Interviewer: What chemical problem does this site pose?

Designer: The target, a UBC core domain-containing protein from an Acidobacteriota bacterium, presents a helix mixing hydrophobic and acidic side chains, beside loops carrying both charges. A binder must cover the greasy parts while satisfying the polar groups around them. All the structures and changes in binding here are computed, and none is measured.

Interviewer: The target sequence is MQQDQFVRSRFPHFRRTTNRGDRIKWRGTLQPSPRSDLYDVEIAYEIPCRPHIQVVTPRLTTWGDLKRQPHTFRDGSLCVHQAHEWHGNKLIAETIIPWTCLWLAFYETWLETGCWLGEGTHPDLPEHSPFGEIVGAAA

The starting binder, a nanobody, is QVQLVESGGGLVRTGGSLRLSCAASGSVTRLSIFKWYRQAPGLQREWIATIYGNGRVDYASSVEGRFTGSRENEETVYLYLNNLEPEDTAVYYCEVRILRRGEDYWGQGTQVTVSS

Computed backbone of the complex, before any changes:
Amino acid sequence: MQQDQFVRSRFPHFRRTTNRGDRIKWRGTLQPSPRSDLYDVEIAYEIPCRPHIQVVTPRLTTWGDLKRQPHTFRDGSLCVHQAHEWHGNKLIAETIIPWTCLWLAFYETWLETGCWLGEGTHPDLPEHSPFGEIVGAAA
Amino acid sequence: QVQLVESGGGLVRTGGSLRLSCAASGSVTRLSIFKWYRQAPGLQREWIATIYGNGRVDYASSVEGRFTGSRENEETVYLYLNNLEPEDTAVYYCEVRILRRGEDYWGQGTQVTVSS
């Protein structure tokens, strides 16, 4: 699959894992910034479904009374884009992986401040240093 | 590894006040958040408050306005219980989440009893 070729080229530390059926998975470590935690993530992809992203370790905290878990789906997988922003003709290595790293940066800002700075504004700049300084932080 | 010690519980009359404290030892940082819960006999454990790294506090609607959380430093948080009612009688628990370990640590709880 062309996706795997680009993932391995851009993120040589990501490993493809064997999966049953028509599904491909990658496992790798992300660190949003030099001071961030290390996140072991798994990305699963099966055409025509959206890529499915899970943080394997560490276990992520939930919001307050659990009325809503910000930017995750019910199964705990990450919501890193709007539905219209990703199609199967896009490269996971250039979109999903950088967007996951940015999501983790917002998560850490949320742990420190109680504020999720990415809500209402989707990061539409995946090629703009997702490992850089977190933009738009507010107390 | 991480130990939590809750204190400050006791017996108090309706309308009274208490201060609960929770002190953590070990690898606690500004990214380690604290949560307060309570559990009355026969009921499910209830989330009360989350204290974030910078000291901001989110409250459950059931206690907002009466309870105040604060963070003294990275390792110690308080919960001020004001205008207590008999329905506030419960064991109060502190939880800390250690980011790098992915583990939740809980104290043994401190009993709060509100008499009429």

Numbering runs sequentially along each chain, without an antibody scheme. How does the binder's Y52F do?

Designer: Y52, in CDR2, rests against the target's W110, L111, T113 and G114, at the helix's end. The mutant ranks about the same, so the start remains the reference. Phenylalanine keeps those contacts, suggesting that the hydroxyl adds little.

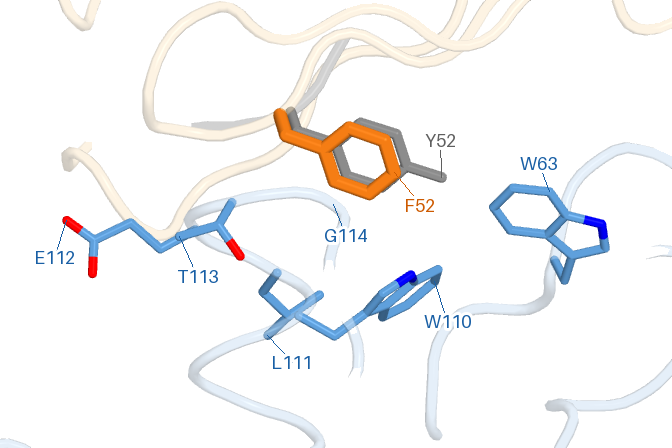
Y52F beside target W110, L111, T113 and G114, with the old side chain gray, the new one orange and the target's residues blue. Here and below, any dashes link polar atoms that lie close in one sampled model; the text counts only contacts that most of the models share.

Interviewer: And Y52G, removing that side chain altogether?

Designer: It ranks far worse, and no reliable binding arrangement emerges. Glycine probably leaves the patch uncovered and loosens the loop.

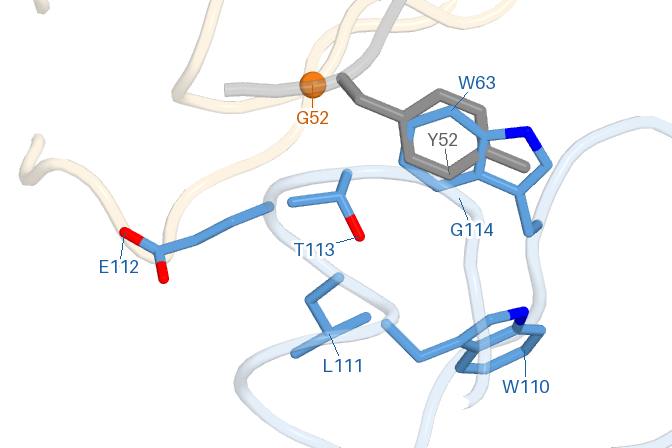
Y52G with target W110, L111, T113 and G114.

Interviewer: What about R97Y in CDR3?

Designer: R97 hydrogen-bonds to the backbone of target R59 and L60 and touches T61, with its positive charge near R59's. This mutant ranks far better and becomes the reference. Tyrosine keeps the R59 backbone bond, lies against L60, T61 and L111, and hydrogen-bonds to target Y107. Binder K35 gains a bond to T61 and binder L99 reaches Y39 and E108, although I33 leaves T61 and R100 loses its salt bridge to D37. Relieving repulsion while filling the space between loop and helix plausibly explains the gain.

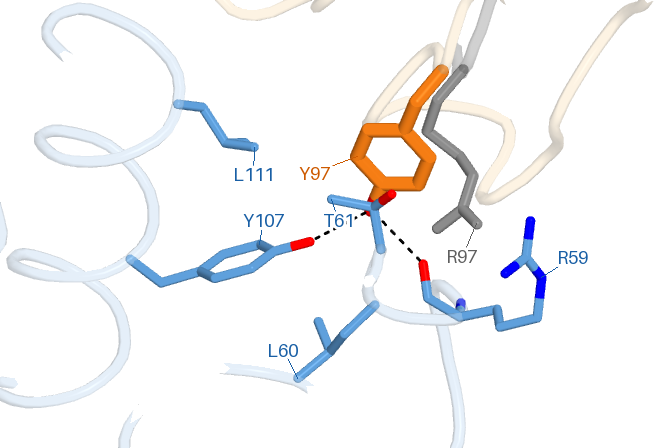
R97Y among target R59, L60, T61, Y107 and L111.

Interviewer: How does L31P+Y52R+E103M compare?

Designer: L31, in CDR1, contacts target E108 and L111, Y52 covers the helix end, and E103 only grazes R59. The combination ranks worse. Proline retains just L111, arginine bonds to the W110 and L111 backbone, and methionine still grazes R59. Binder G53 and R56 lose their bonds to the target's backbone, so disturbed CDR2 pairing may be the cost.

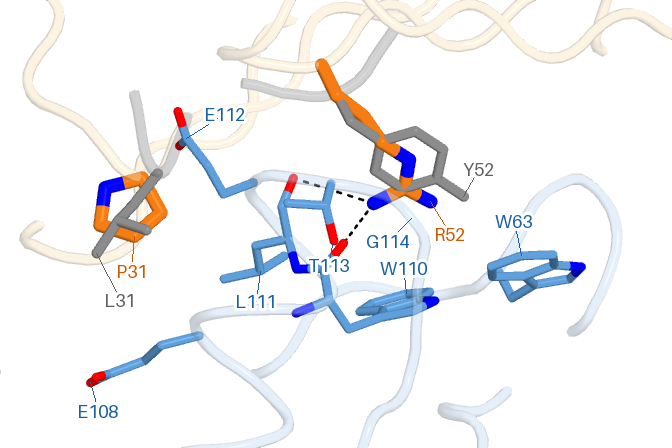
Y52R and L31P near target E108, W110, L111 and E112.

Interviewer: Take I33F+R56H+Y97H.

Designer: I33, in CDR1, touches target L111. R56, in CDR2, lies along T113 and G114, bonding to the latter's backbone, and Y97 links loop and helix. The result ranks far worse, with no dependable pose. Crowding at 33 or a shorter reach at 97 could be responsible.

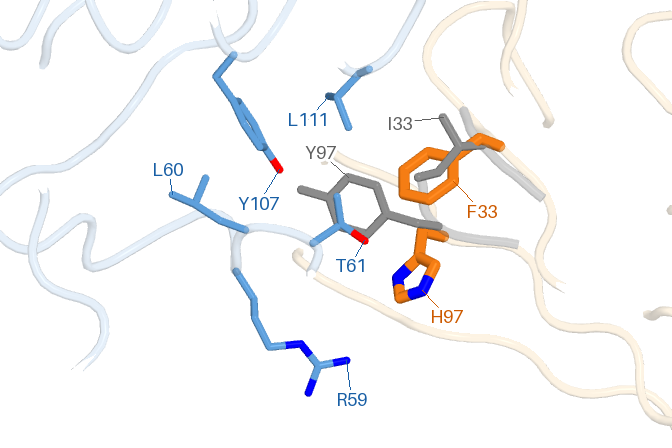
Y97H and I33F with target R59, T61, Y107 and L111.

Interviewer: What happens with L31I+I33V+L99K?

Designer: All the original residues touch target L111, with L31 also on E108, and L99 on Y39 and E108. This one ranks far worse, and the binder docks differently. I31 has no stable contact, V33 meets D37, and K99 touches E112 and forms a backbone hydrogen bond there. Disrupting the hydrophobic cluster around L111 may undo the original placement.

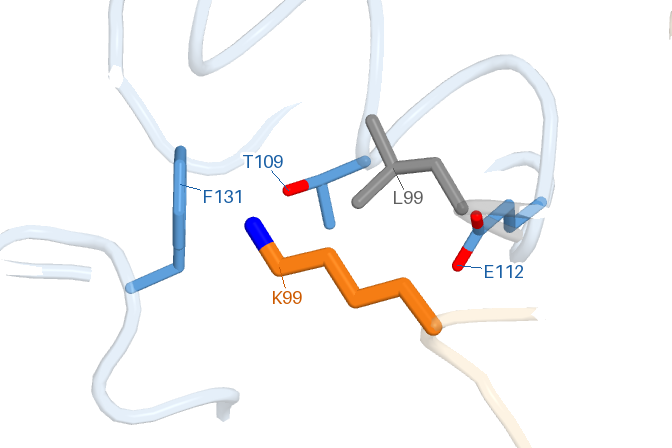
L99K near target T109, E112 and F131, with the old binder laid onto the new pose.

Interviewer: And Y52F+Y97Q+G102P?

Designer: Y52 covers the helix end, Y97 spans from R59 to Y107, and G102 makes a backbone hydrogen bond with target R59. Together the mutations rank far worse. F52 and P102 preserve their contacts, but glutamine only bonds to T61. Binder R100 regains its salt bridge, while the K35 and L99 contacts that arrived with Y97 disappear. Losing that ring is the likeliest cause, though proline may contribute.

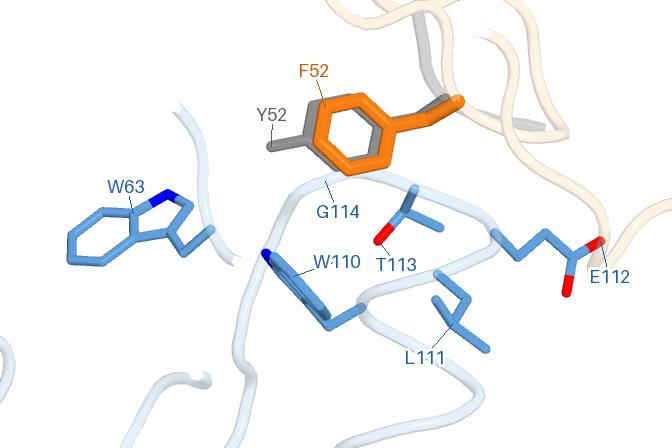
Y52F against target W110, L111, T113 and G114.

Interviewer: What of Y52F+R56N+R101T?

Designer: Y52 sits on its usual patch, R56 bonds to target G114's backbone, and R101, in CDR3, has no lasting contact. The mutant ranks better, and all its mutations carry into the new reference. F52 keeps the patch, N56 bonds to T113's backbone, T101 brushes P58, and binder L31 now meets E112. Y52F alone was neutral earlier, which points toward the other two. Shedding flexible, charged arginines may help, but their shares cannot be separated.

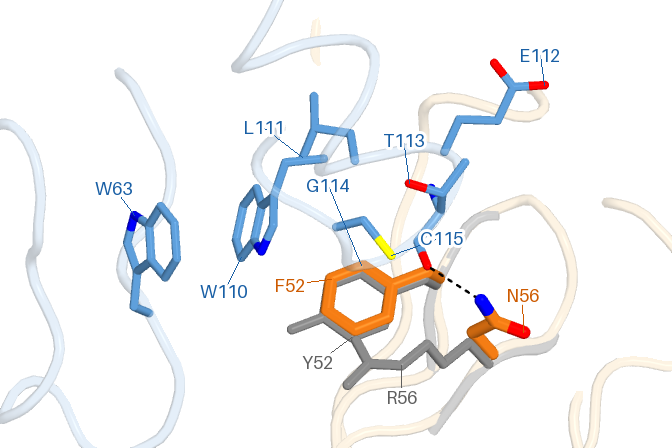
Y52F and R56N beside target W110, L111, T113 and G114.

Interviewer: How does F52K fare?

Designer: F52 covers target W110, L111, T113 and G114. With lysine the design ranks far worse and finds no convincing pose. A flexible, charged chain probably replaces a flat ring poorly. Arginine kept a pose in its combination, perhaps because its flat tip can also bond to backbone.

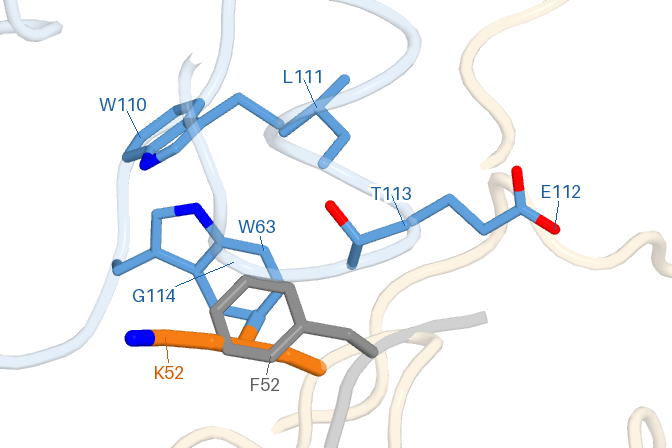
F52K with target W110, L111, T113 and G114.

Interviewer: And its neighbour, with G53L?

Designer: G53 pairs backbone to backbone with target L111 and E112. Leucine ranks worse. It touches E112 and keeps that bond, but the L111 bond goes, as does binder L99's contact with E108. A bulky side chain seems to hinder the close approach.

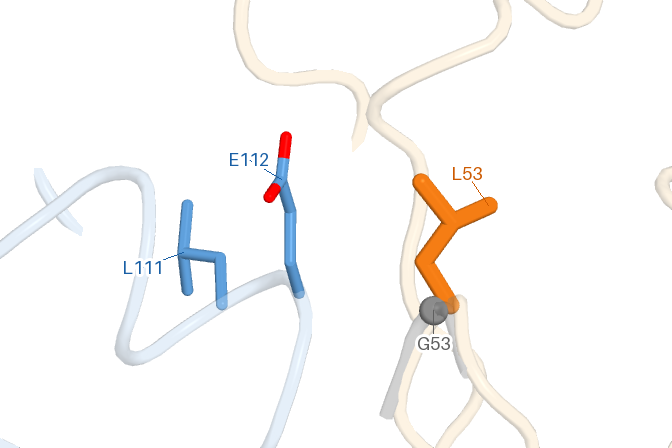
G53L next to target L111 and E112.

Interviewer: Consider L31F+F52W+G53S.

Designer: L31 touches target E108 and E112, F52 covers the helix end, and G53 pairs with its backbone. The mutant ranks far worse. Yet F31 adds L111, W52 keeps the patch, and S53 retains the backbone bonds while touching E112. Elsewhere, binder K35 loses its T61 bond and L99 loses E108. Added bulk may shift the fit, but the contacts hardly explain so large a drop.

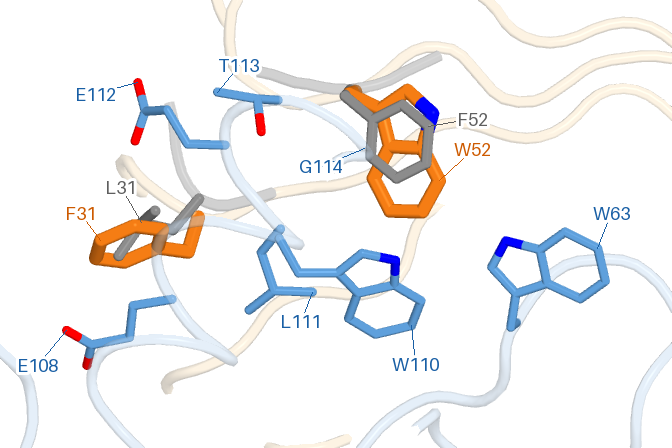
F52W and L31F with target E108, W110, L111 and E112.

Interviewer: What does I33W do alone?

Designer: I33 leans on target L111. Tryptophan ranks far worse, leaving no trustworthy pose. The space is probably too tight for a large ring, consistent with the earlier mutant containing I33F.

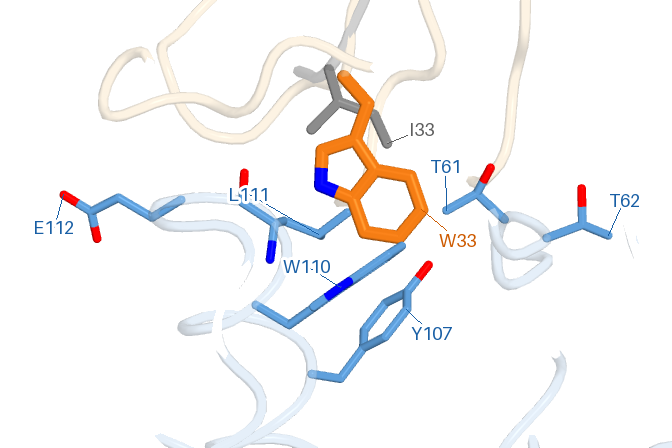
I33W near target T61, Y107 and L111, with the variant laid onto the earlier design's pose.

Interviewer: And I33T+F52Y+Y97R?

Designer: I33, F52 and Y97 all converge on target L111, and Y97 also bonds to R59 and Y107. This ranks far worse. T33 and Y52 keep their contacts, but arginine gives up L111 and Y107 and again puts positive charge beside R59. Binder K35 trades its T61 bond for G64's backbone, and L99 exchanges E108 for D37. Given the earlier single mutants, Y97R is the main suspect.

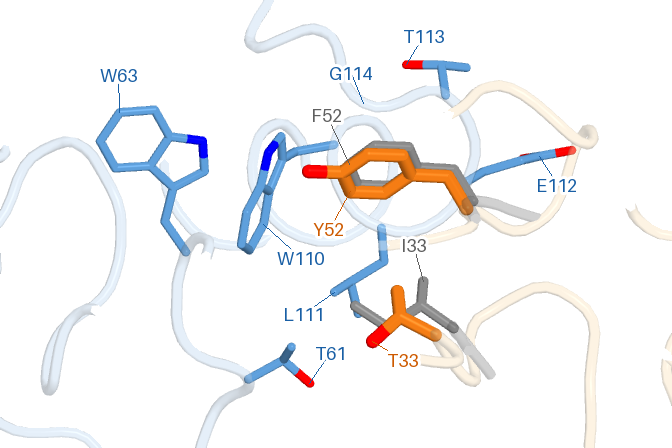
F52Y and I33T near target T61, W110 and L111.

Interviewer: How about N54K+Y97I+L99S?

Designer: N54, in CDR2, pairs with target E112's backbone and touches E112 and T113. Y97 bridges loop and helix, and L99 contacts Y39, E108 and L111. The combination ranks far worse. K54 holds E112 but loses T113, I97 touches only T61, and S99 bonds to D37. Binder K35's bond to T61 and N56's to T113 also go. Stripping hydrophobic cover from L111 probably matters.

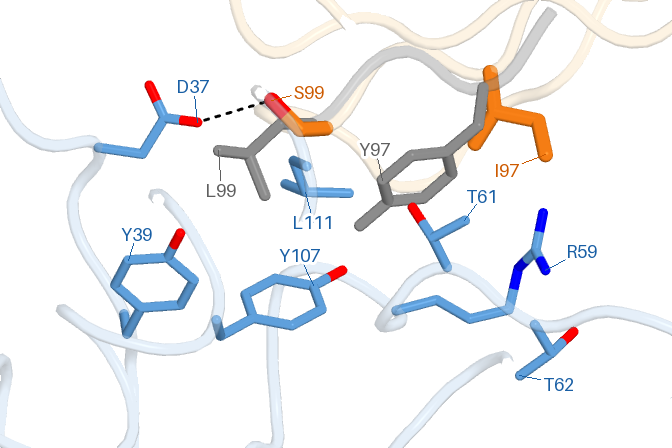
L99S and Y97I among target D37, Y39, T61 and L111.

Interviewer: What about another aromatic, Y97W?

Designer: Y97 bonds to target Y107 and R59's backbone while touching L60, T61 and L111. Tryptophan ranks far worse. It lies on R59, L60 and T61 without those bonds or the L111 contact, and binder L99 loses E108. Tyrosine's shape and hydroxyl apparently matter beyond aromatic character.

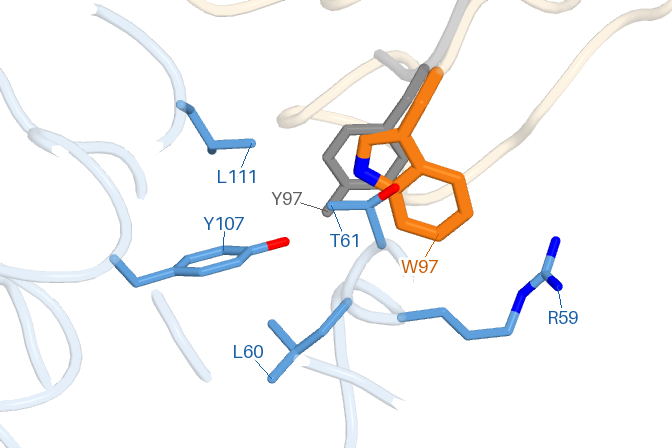
Y97W with target R59, L60, T61, Y107 and L111.

Interviewer: And L31Y+N54H+N56I?

Designer: L31 contacts target E108 and E112, N54 lies on E112 and T113, and N56 bonds to T113's backbone. The mutant ranks worse. Y31 adds L111, H54 keeps E112 but loses T113, and I56 touches T113 without bonding. The lost polar fit may outweigh the added packing, though no mutation is isolated.

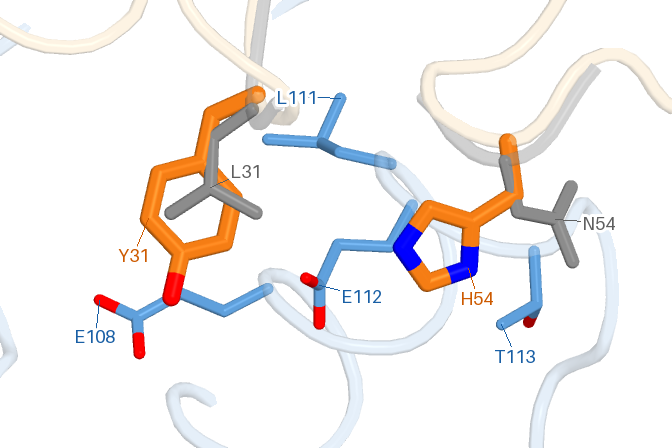
L31Y and N54H beside target E108, L111, E112 and T113.

Interviewer: What comes of L31F+I33H+Y97F?

Designer: L31 meets target E108 and E112, I33 meets L111, and Y97 bonds to R59 and Y107. This set ranks far worse. F31 swaps E112 for L111, H33 moves to T61, and F97 touches T61 and L111 without hydrogen bonds. Binder F52 slips off W110 and L111 toward W63, and K35 loses its T61 bond. The missing hydroxyl and a displaced CDR2 could both contribute.

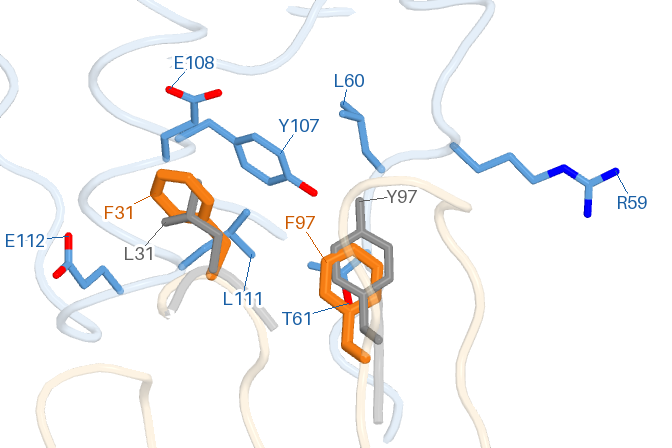
Y97F and L31F with target R59, T61, Y107, E108 and L111.

Interviewer: Which design stands best overall?

Designer: Y52F+R56N+R97Y+R101T, which ranks far better than the start and has a confidently predicted interface. Its sequence is QVQLVESGGGLVRTGGSLRLSCAASGSVTRLSIFKWYRQAPGLQREWIATIFGNGNVDYASSVEGRFTGSRENEETVYLYLNNLEPEDTAVYYCEVYILRTGEDYWGQGTQVTVSS

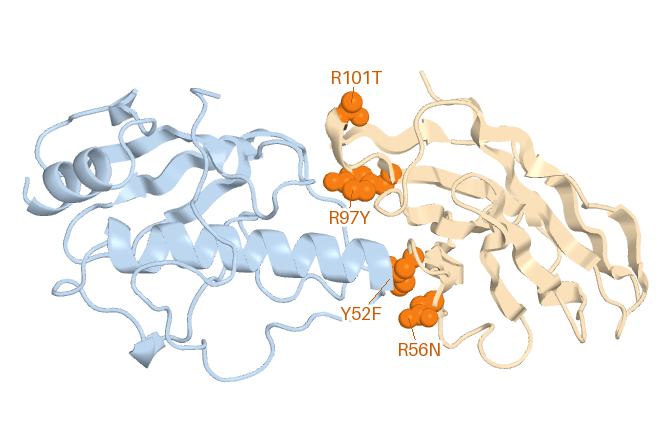
The final complex, target pale blue and binder pale orange, with side chains that differ from the start as orange spheres.

Interviewer: So what does this target want from a binder?

Designer: The predictions favor hydrophobic cover around target L111, with hydrogen bonds to the nearby backbone. The clearest preference is tyrosine at binder 97, reaching both R59's backbone and Y107. Position 52 suits phenylalanine or tyrosine, and glycine at 53 allows close backbone pairing. Medium aliphatic side chains at 31, 33 and 99 complete the cover, and asparagines at 54 and 56 suit the helix end, though that evidence comes mostly from combined mutations.

Around this centre, the model keeps binder R30's salt bridge to E112, K35's bonds to T61 and T62, framework W47 against G64 and D65, and R100 against D37. The predictions disfavor positive charge at 97 beside target R59, tryptophan at 33 or 97, glycine or lysine at 52, and bulk at 53.